Side-chain edits to a minibinder against beta-phosphoglucomutase

The target is beta-phosphoglucomutase from Chamaesiphon, represented by this sequence: MDKLEREPHIAAVIFDLDGVIANTVYYHYLSWQQLADEEGIPFDKHTHDEGMLGLNREDALQYLLGDRASKLSPIQQQLLLNRKNDYYLQLINELNYDNLLPGIGNLLVELHAAGIKVALGSSSKNAEIVLQRLKIRHLFDFLADGNSVSNLKPCPDVFLYAAEALGVAPANCLVVEDAPAGIAAGLAAGMWVLGVGPYERLARAHLVLPTLADIGWADIVEKVNYYHKSGG

The starting design is a minibinder of 74 residues: MSLSEAEREVYRRGAIARLAVLEELLRRGRKATPEDRALMDRVIDVVLAGIDGDPSVTPEMARELEARVRAIVA

In silico complex, binder last:
């Protein structure tokens, strides 16, 4: 019948947290550095940036430990994760508006004005605390995080959970991501995906922008429509 | 407690106003004064309390604070 529409209509935006909403990667680095120093593990910013970006905390610990991991029980490794988490929580107590990445504040204002539903889809187990420290928690209609799903990115579960809670079909959602695993998750969810960062790392996304600075919601909608009409 | 979507939106407008004002100050190359910062912090406290059903806050308080926050860049 003729009741089906084929035009893309974005009704929800689902943001990743780390590297999209706020530059919390630096605080993760500092918390890992403190743990590494206490454990006598050689570690620096270069090592972190080469091997740990985009990993969940368990995989990041495996990278940090290297061969040492085989010498530690699961309980001992969990204690290390707890200590790293405690250091991270102490560091993020200082978060404020200045820690929002460029363009995020304006985009959130514009999404609200356009009646677009907003959710978080994060692998982080600390996502709510981060949003509270940034004083933007109540701008999100729903929060799906590392506590919400069993299968983390690149599995689509966190994004599908958010879309279901918002009552929005995946095809009407836009995921905003800065990591290849998150882009894979958004694509697997059947959603539109905007990558923010270097094109060569994020090229699988439908759209890639180096930054959201000076980018408005209307610009994003125009780019989605162009991509759709061009067939990719 | 059972907030309607309309009541929740009143509280959200306060949080949106704070963000809009901060973005405008940034665009102008200005920083919020300590007094403006305190006002913006207060609107967030009211938003949090209101959404959580705290009887000490009302949507009218949120509307009043929103107006004062927006006046920072008027």
């Amino acid at each position: 019948m003729d009741k089906l529409e084929r035009e893309p209509h974005i009704a929800a935006v689902i943001f990743d947290l780390d590297g999209v909403i706020a530059n919390t990667v630096y605080y993760h680095y500092l918390s890992w550095q403190q743990l590494a120093d206490e454990e006598g593990i050689p570690f620096d910013k270069h090592t972190h940036d080469e091997g740990m970006l985009g990993l969940n905390r368990e995989d990041a610990l495996q990278y940090l430990l290297g061969d040492r991991a085989s010498k530690l029980s699961p309980i001992q490794q969990q204690l290390l994760l707890n200590r790293k988490n405690d250091y991270y929580l102490q560091l993020i107590n200082e978060l404020n508006y200045d820690n929002l990445l460029p363009g995020i504040g304006n985009l959130l204002v514009e999404l609200h004005a356009a009646g677009i539903k907003v959710a978080l889809g994060s692998s982080s187990k600390n996502a709510e605390i981060v949003l509270q420290r940034l004083k933007i928690r109540h701008l999100f209609d729903f929060l799906a995080d590392g506590n919400s799903v069993s299968n983390l990115k690149p599995c689509p579960d966190v994004f599908l959970y958010a879309a279901e809670a918002l009552g929005v079909a995946p095809a009407n959602c836009l995921v905003v991501e800065d990591a290849p695993a998150g882009i894979a998750a958004g694509l697997a969810a059947g959603m539109w995906v905007l990558g923010v960062g270097p094109y060569e790392r994020l090229a699988r996304a439908h759209l890639v922008l180096p930054t959201l600075a000076d980018i408005g919601w209307a610009d994003i909608v125009e780019k989605v429509n162009y991509y759709h009409k061009s067939g990719g | 407690m059972s907030l309607s979507e309309a009541e929740r939106e009143v509280y959200r407008r306060g949080a949106i106003a704070r963000l809009a004002v901060l973005e405008e100050l940034l665009r102008r190359g200005r920083k919020a004064t300590p007094e403006d910062r305190a006002l913006m912090d207060r609107v967030i406290d009211v938003v949090l309390a209101g959404i959580d059903g705290d009887p000490s806050v009302t949507p009218e308080m949120a509307r009043e604070l929103e107006a004062r926050v927006r006046a920072i860049v008027a």

All structures and binding outcomes described here are computed predictions, not measurements.

The first mutant combines L19->F and I44->W. In the starting design, which serves as the parent, L19 on helix 1 rests against target Y97, G105, L108 and V109, while I44 on helix 2 meets target K135. With these edits, the binder is predicted to grip the target far worse. No reliable complex emerges. The aromatic rings may be too bulky for spaces that suit aliphatic side chains, though either edit could be responsible.

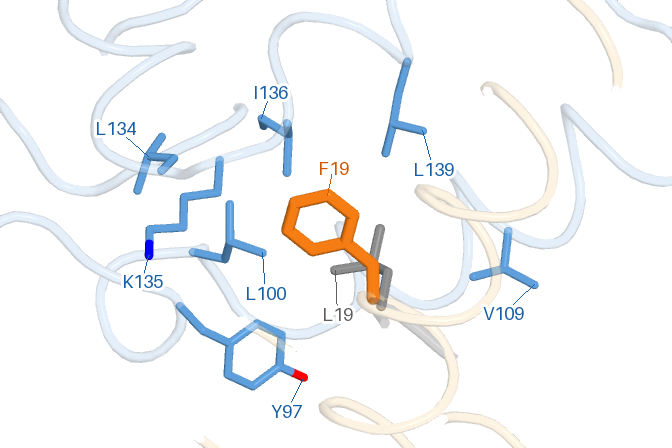
L19->F overlaid on the parent's pose near target Y97, V109 and L139, with the old side chain gray, the new one orange and target residues blue. Dashes in these pictures mark polar contacts in a single prediction; a bond that most other predictions lack is treated as absent in the text.

The next mutant pairs L22->K with E23->S on helix 1. L22 touches target Y97, and E23 hydrogen-bonds to that tyrosine while lying against target G105 and N106. If these edits are introduced, binding is expected to weaken greatly. The binder cannot be placed with confidence. Serine is probably too short to replace glutamate, and lysine puts a charge where leucine offers a nonpolar surface.

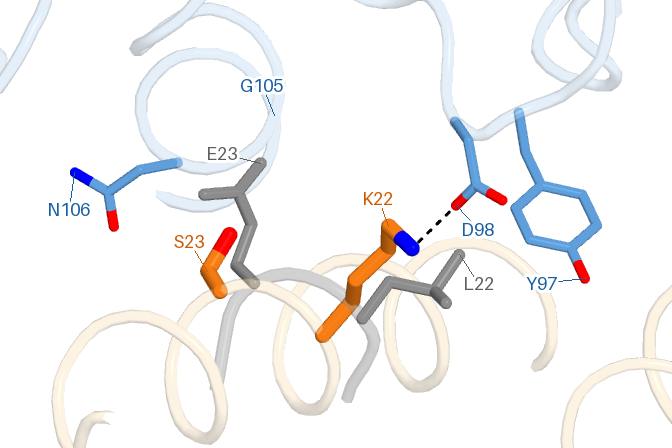
L22->K and E23->S beside target Y97, D98, G105 and N106.

Also on helix 1, I16->L alters a residue lying against target H112 and L139, and L26->Y one that only grazes target Y97. For this pair, modelled binding deteriorates sharply relative to the parent. No dependable arrangement is found, so the effect of moving a branch at position 16 cannot be separated from that of adding a ring at position 26.

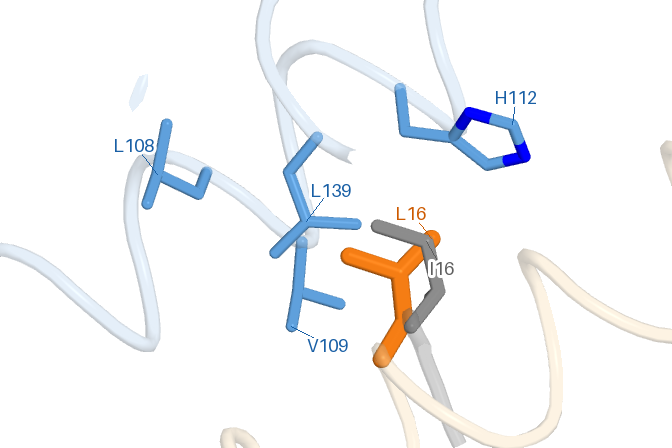
I16->L among target L108, V109, H112 and L139.

R12->H is combined with L22->I. On helix 1, R12 forms a salt bridge with target D141 and a hydrogen bond to the backbone of target H138, while L22 contacts target Y97. Edited in this way, the binder is predicted to bind less strongly. H12 lies against target H112, and I22 still reaches Y97. Other contacts shift, with binder D45 gaining a salt bridge to target K135 and binder I16 leaving target L139. The shorter, mostly neutral histidine keeps neither of arginine's polar links, a plausible but unisolated cause.

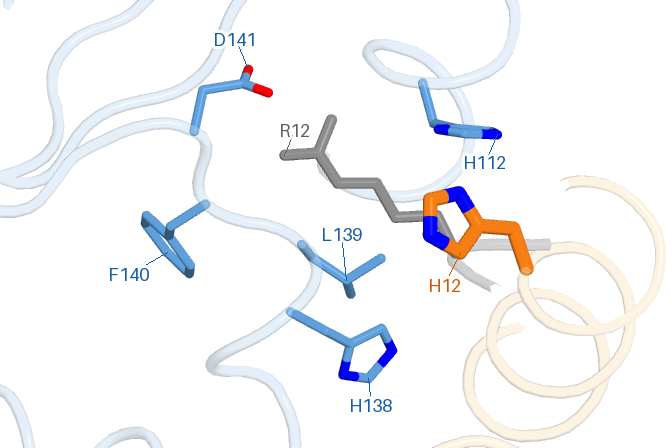
R12->H near target H112, H138 and D141.

A20->E and E23->F change a small helix 1 residue facing target V109 and the glutamate bonded to target Y97. With both edits, the modelled grip is much worse. The binder's position becomes uncertain. Phenylalanine cannot reproduce the hydrogen bond, and a carboxylate is a poor neighbour for valine, so both edits may contribute.

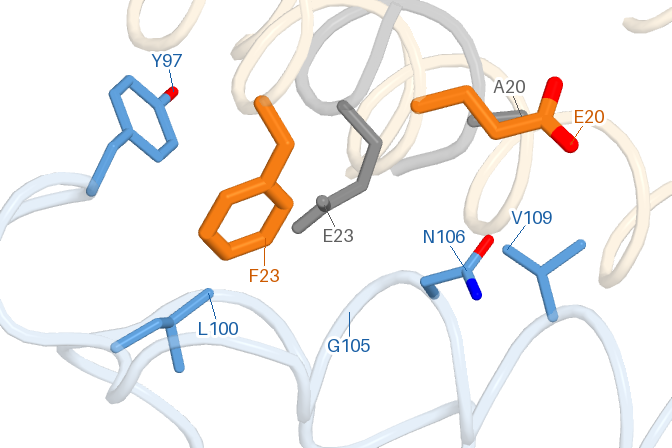
A20->E and E23->F with target Y97, L100, G105, N106 and V109.

G14->A adds a methyl group at a helix 1 position that has no persistent target contact. If it is introduced, predicted binding weakens. A14 also stays clear of the target, while the salt bridge from binder D41 to target K135 disappears. Alanine usually favors a helix more than glycine does, and the contacts offer no clear explanation.

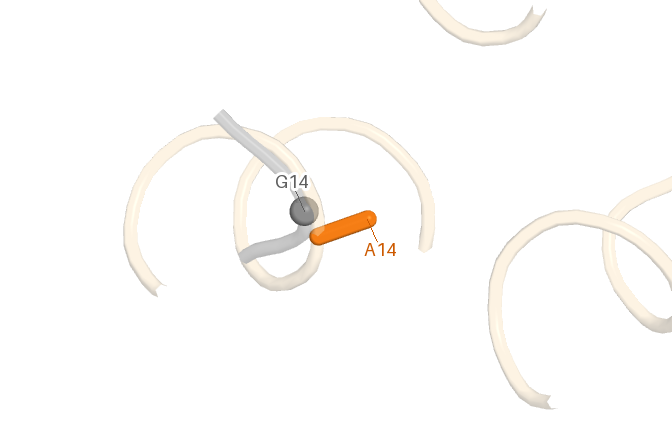
G14->A, with no target residue close enough to draw.

L48->F replaces a helix 2 leucine that leans on target H138. Relative to the parent, computed binding improves greatly. F48 retains H138 and also reaches target Q132. The broad, flat ring probably covers surface that leucine leaves open, and aromatic rings pack well against histidine. The edit is carried forward, and this mutant becomes the parent.

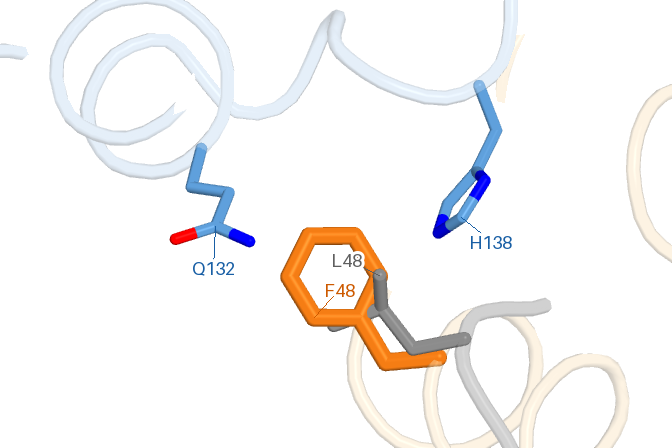
L48->F beside target Q132 and H138.

On this background, I16->S and L22->R replace the hydrophobic residues that meet target H112 and L139, and target Y97, respectively. So edited, the binder is expected to bind far less strongly. It finds no convincing placement. Both edits make the contact face of helix 1 more polar, which probably reduces the benefit of burying it.

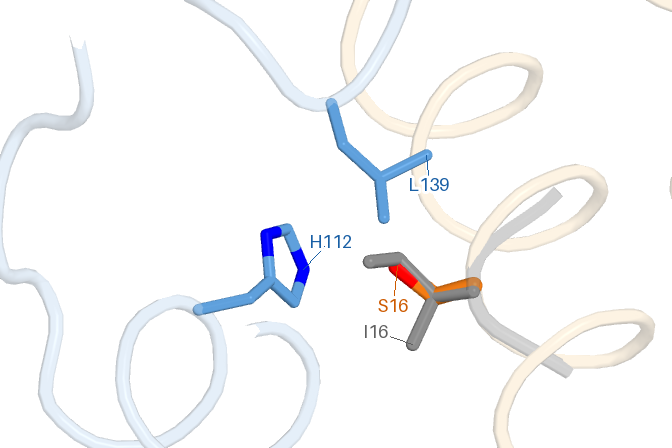
I16->S overlaid on the parent's pose, with target H112 and L139.

L65->H falls on helix 3, where the leucine makes no lasting contact with the target. With this edit, the binder's predicted grip is worse. H65 makes none either, but binder L19 gains target I136 and L139, and binder D41 loses its salt bridge to target K135. A polar ring may disturb the packing of the binder's own helices and so alter the interface indirectly.

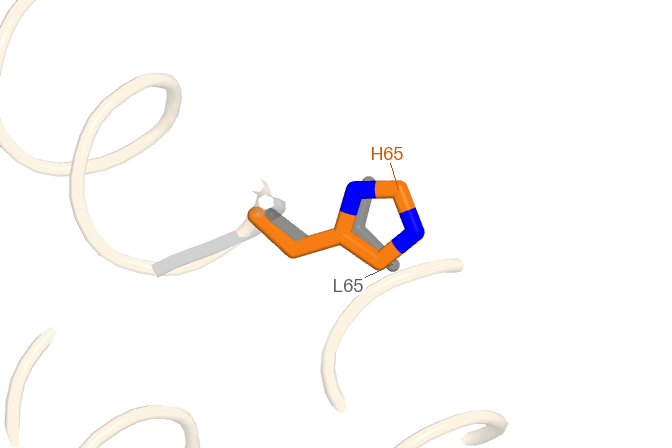
L65->H, with no target residue within drawing range.

I16->L is now made alone, at the position touching target H112 and L139. If this edit enters the parent, binding is predicted to weaken greatly. L16 keeps both partners and adds target V109, and binder R37 gains a hydrogen bond to target Y97. However, binder L19 and E23 both lose hold of that tyrosine. Leucine and isoleucine are isomers, so shape appears to matter here: moving the branch may change how the rest of helix 1 is seated.

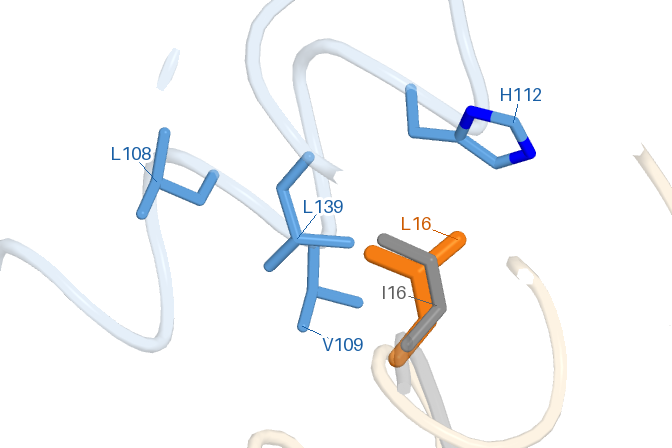
The single edit I16->L with target L108, V109, H112 and L139.

A20->R comes together with E23->D. In the parent, A20 faces target V109, while E23 lies against target Y97, G105 and N106, hydrogen-bonding to Y97 and the N106 backbone. For this mutant, predicted binding deteriorates severely. No trustworthy complex results. Arginine may crowd the valine, and aspartate, although it keeps the charge, may fall short of glutamate's partners.

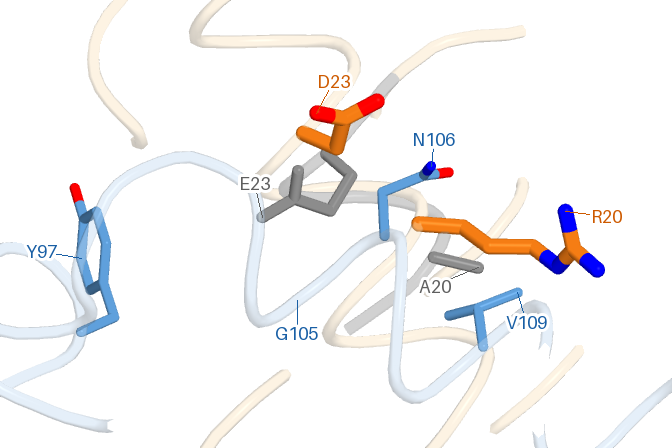
A20->R and E23->D near target Y97, G105, N106 and V109.

A20->E by itself replaces the methyl group resting on target V109. If the parent receives this edit, it is expected to bind much less strongly. The model yields no settled binding mode, even with binder E23 intact. The helix probably approaches V109 too closely to admit a long, charged side chain, although size and charge are not tested separately.

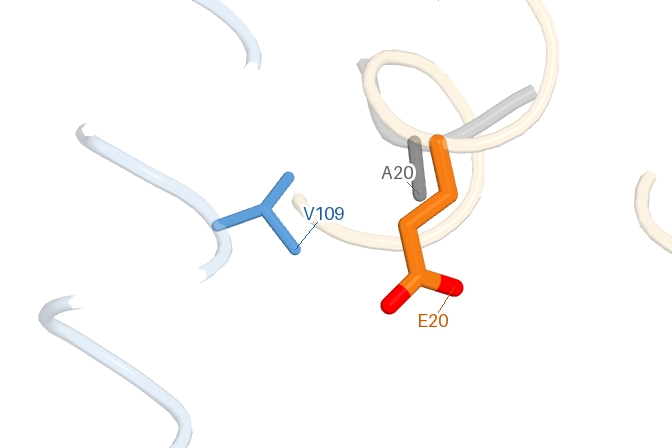
A20->E next to target V109.

E9->W and D41->V replace two acidic residues: E9 on helix 1 hydrogen-bonds to target H112, and D41 on helix 2 pairs with target K135. With these edits, the binder grips far worse in the prediction. Its orientation on the target is unresolved. Neither new side chain can stand in for a carboxylate, and valine favors helices only weakly, but the share of each edit is unknown.

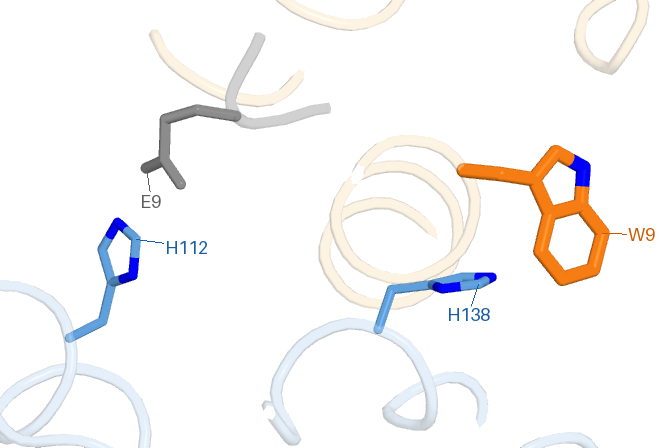
E9->W superimposed on the parent's pose, near target H112 and H138.

R18->Q and D41->P both concern partners of target K135, which R18 touches from helix 1 and D41 holds by a salt bridge. If the pair is introduced, computed binding weakens drastically. No credible bound structure is obtained. Proline lacks the backbone hydrogen that a helix needs and may distort helix 2, though a cost from the glutamine cannot be excluded.

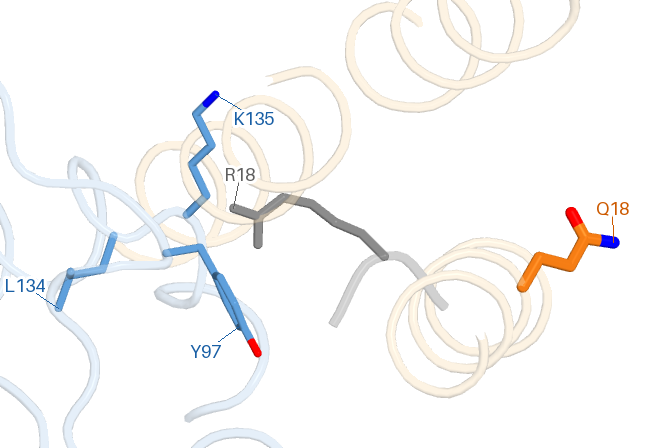
R18->Q overlaid on the parent's pose, with target Y97, L134 and K135.

L19->F and L22->F enlarge two leucines that share target Y97, with L19 also meeting target G105, L108 and V109. Relative to the parent, modelled binding deteriorates steeply. The binder has no well-defined position. Both mutants containing F19 behave this way, suggesting too little room for a ring, although that edit is never made alone.

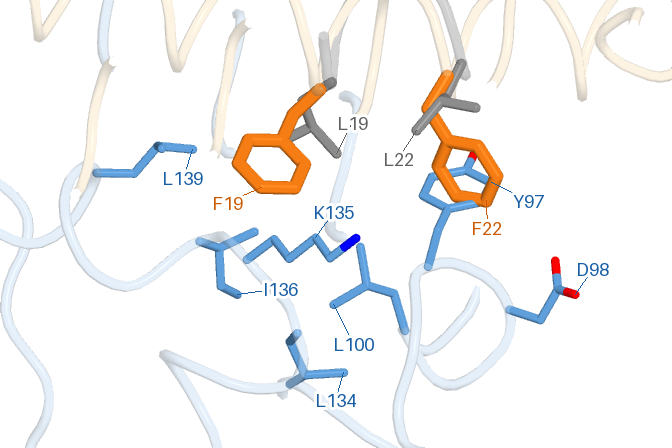
L19->F and L22->F superimposed on the parent's pose, near target Y97, L100, I136 and L139.

M40->F changes a helix 2 residue without sustained target contact. Edited thus, the binder is predicted to bind less strongly. F40 gains no steady partner on the target, and the salt bridge from neighbouring D41 to target K135 is lost. A rigid ring replacing flexible methionine might shift the binder's internal packing, but the contacts do not establish a cause.

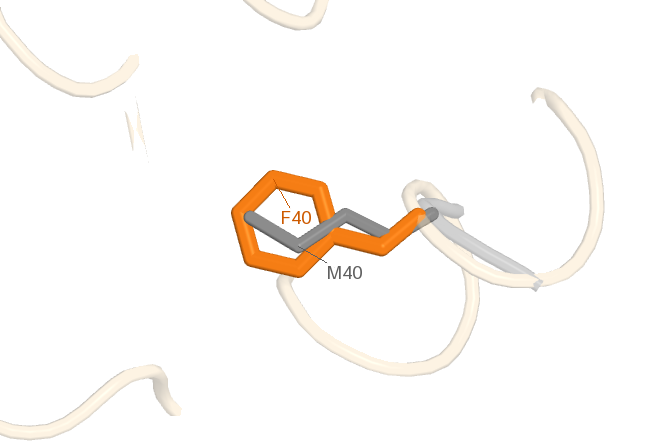
M40->F, with no target residue near enough to show.

S4->T, in a loop with no regular target contact, accompanies I51->H, at a helix 2 position touching target H138. With these edits, the binder is predicted to grip the target better. T4 remains off the interface, H51 keeps the H138 contact, and binder F48 gains target K135. Binder D41 loses its salt bridge here too, so that loss need not be harmful. Contact between the histidine rings may help, but neither edit is isolated. Both pass into the new parent.

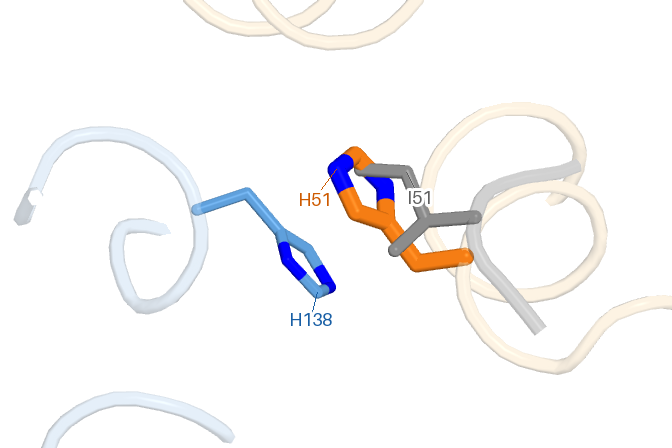
I51->H beside target H138.

I16->N puts a polar amide in place of the isoleucine lying against target H112 and L139. If it is introduced, binding is expected to weaken greatly. The complex can no longer be modelled reliably. Asparagine is probably costly to bury against leucine, and together with the I16->L result this suggests that the site needs both nonpolar character and isoleucine's shape.

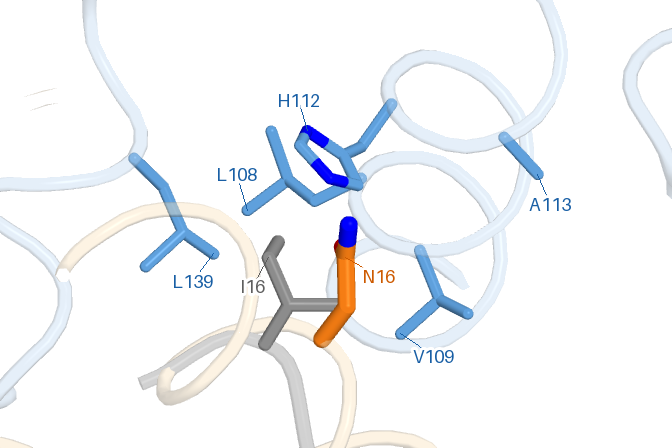
I16->N overlaid on the parent's pose, among target L108, V109, H112, A113 and L139.

The best design overall carries S4->T, L48->F and I51->H. Its interface is modelled with confidence, and its predicted binding is far better than that of the starting design.

Its sequence is: MSLTEAEREVYRRGAIARLAVLEELLRRGRKATPEDRALMDRVIDVVFAGHDGDPSVTPEMARELEARVRAIVA

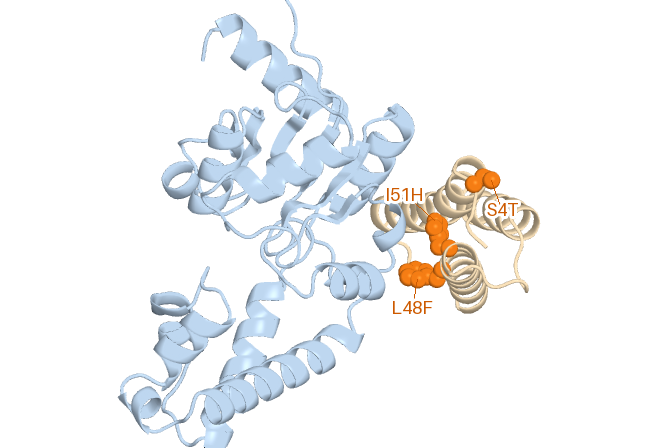
The whole final complex, with the target pale blue, the binder pale orange and the side chains that differ from the start as orange spheres.

Against this target, the predictions favor a closely fitted nonpolar face on binder helix 1: isoleucine at 16 against target H112 and L139, leucine at 19 among target Y97, G105, L108 and V109, a small alanine at 20 against V109, and leucine at 22 beside Y97. Long polar side chains flank this face, with binder E9 bonding to target H112, binder R12 pairing with target D141, and binder E23 bonding to target Y97 and the N106 backbone. Single edits support the preferences at 16 and 20, whereas the others rest on contacts and paired edits.

On helix 2, the predictions favor rings around target H138. Phenylalanine at 48 is the clearest gain and finally spans target Q132, K135, R137 and H138. Histidine at 51 may add to it, while binder I44 and V47 supply aliphatic contacts with target K135 and H138, respectively. The changes to avoid, according to the models, are added bulk or charge on the nonpolar face of helix 1, reshaping I16, shortening R12 or E23, and probably proline within helix 2. Positions away from the target also call for care, since the edits at binder G14, M40 and L65 each lower predicted binding.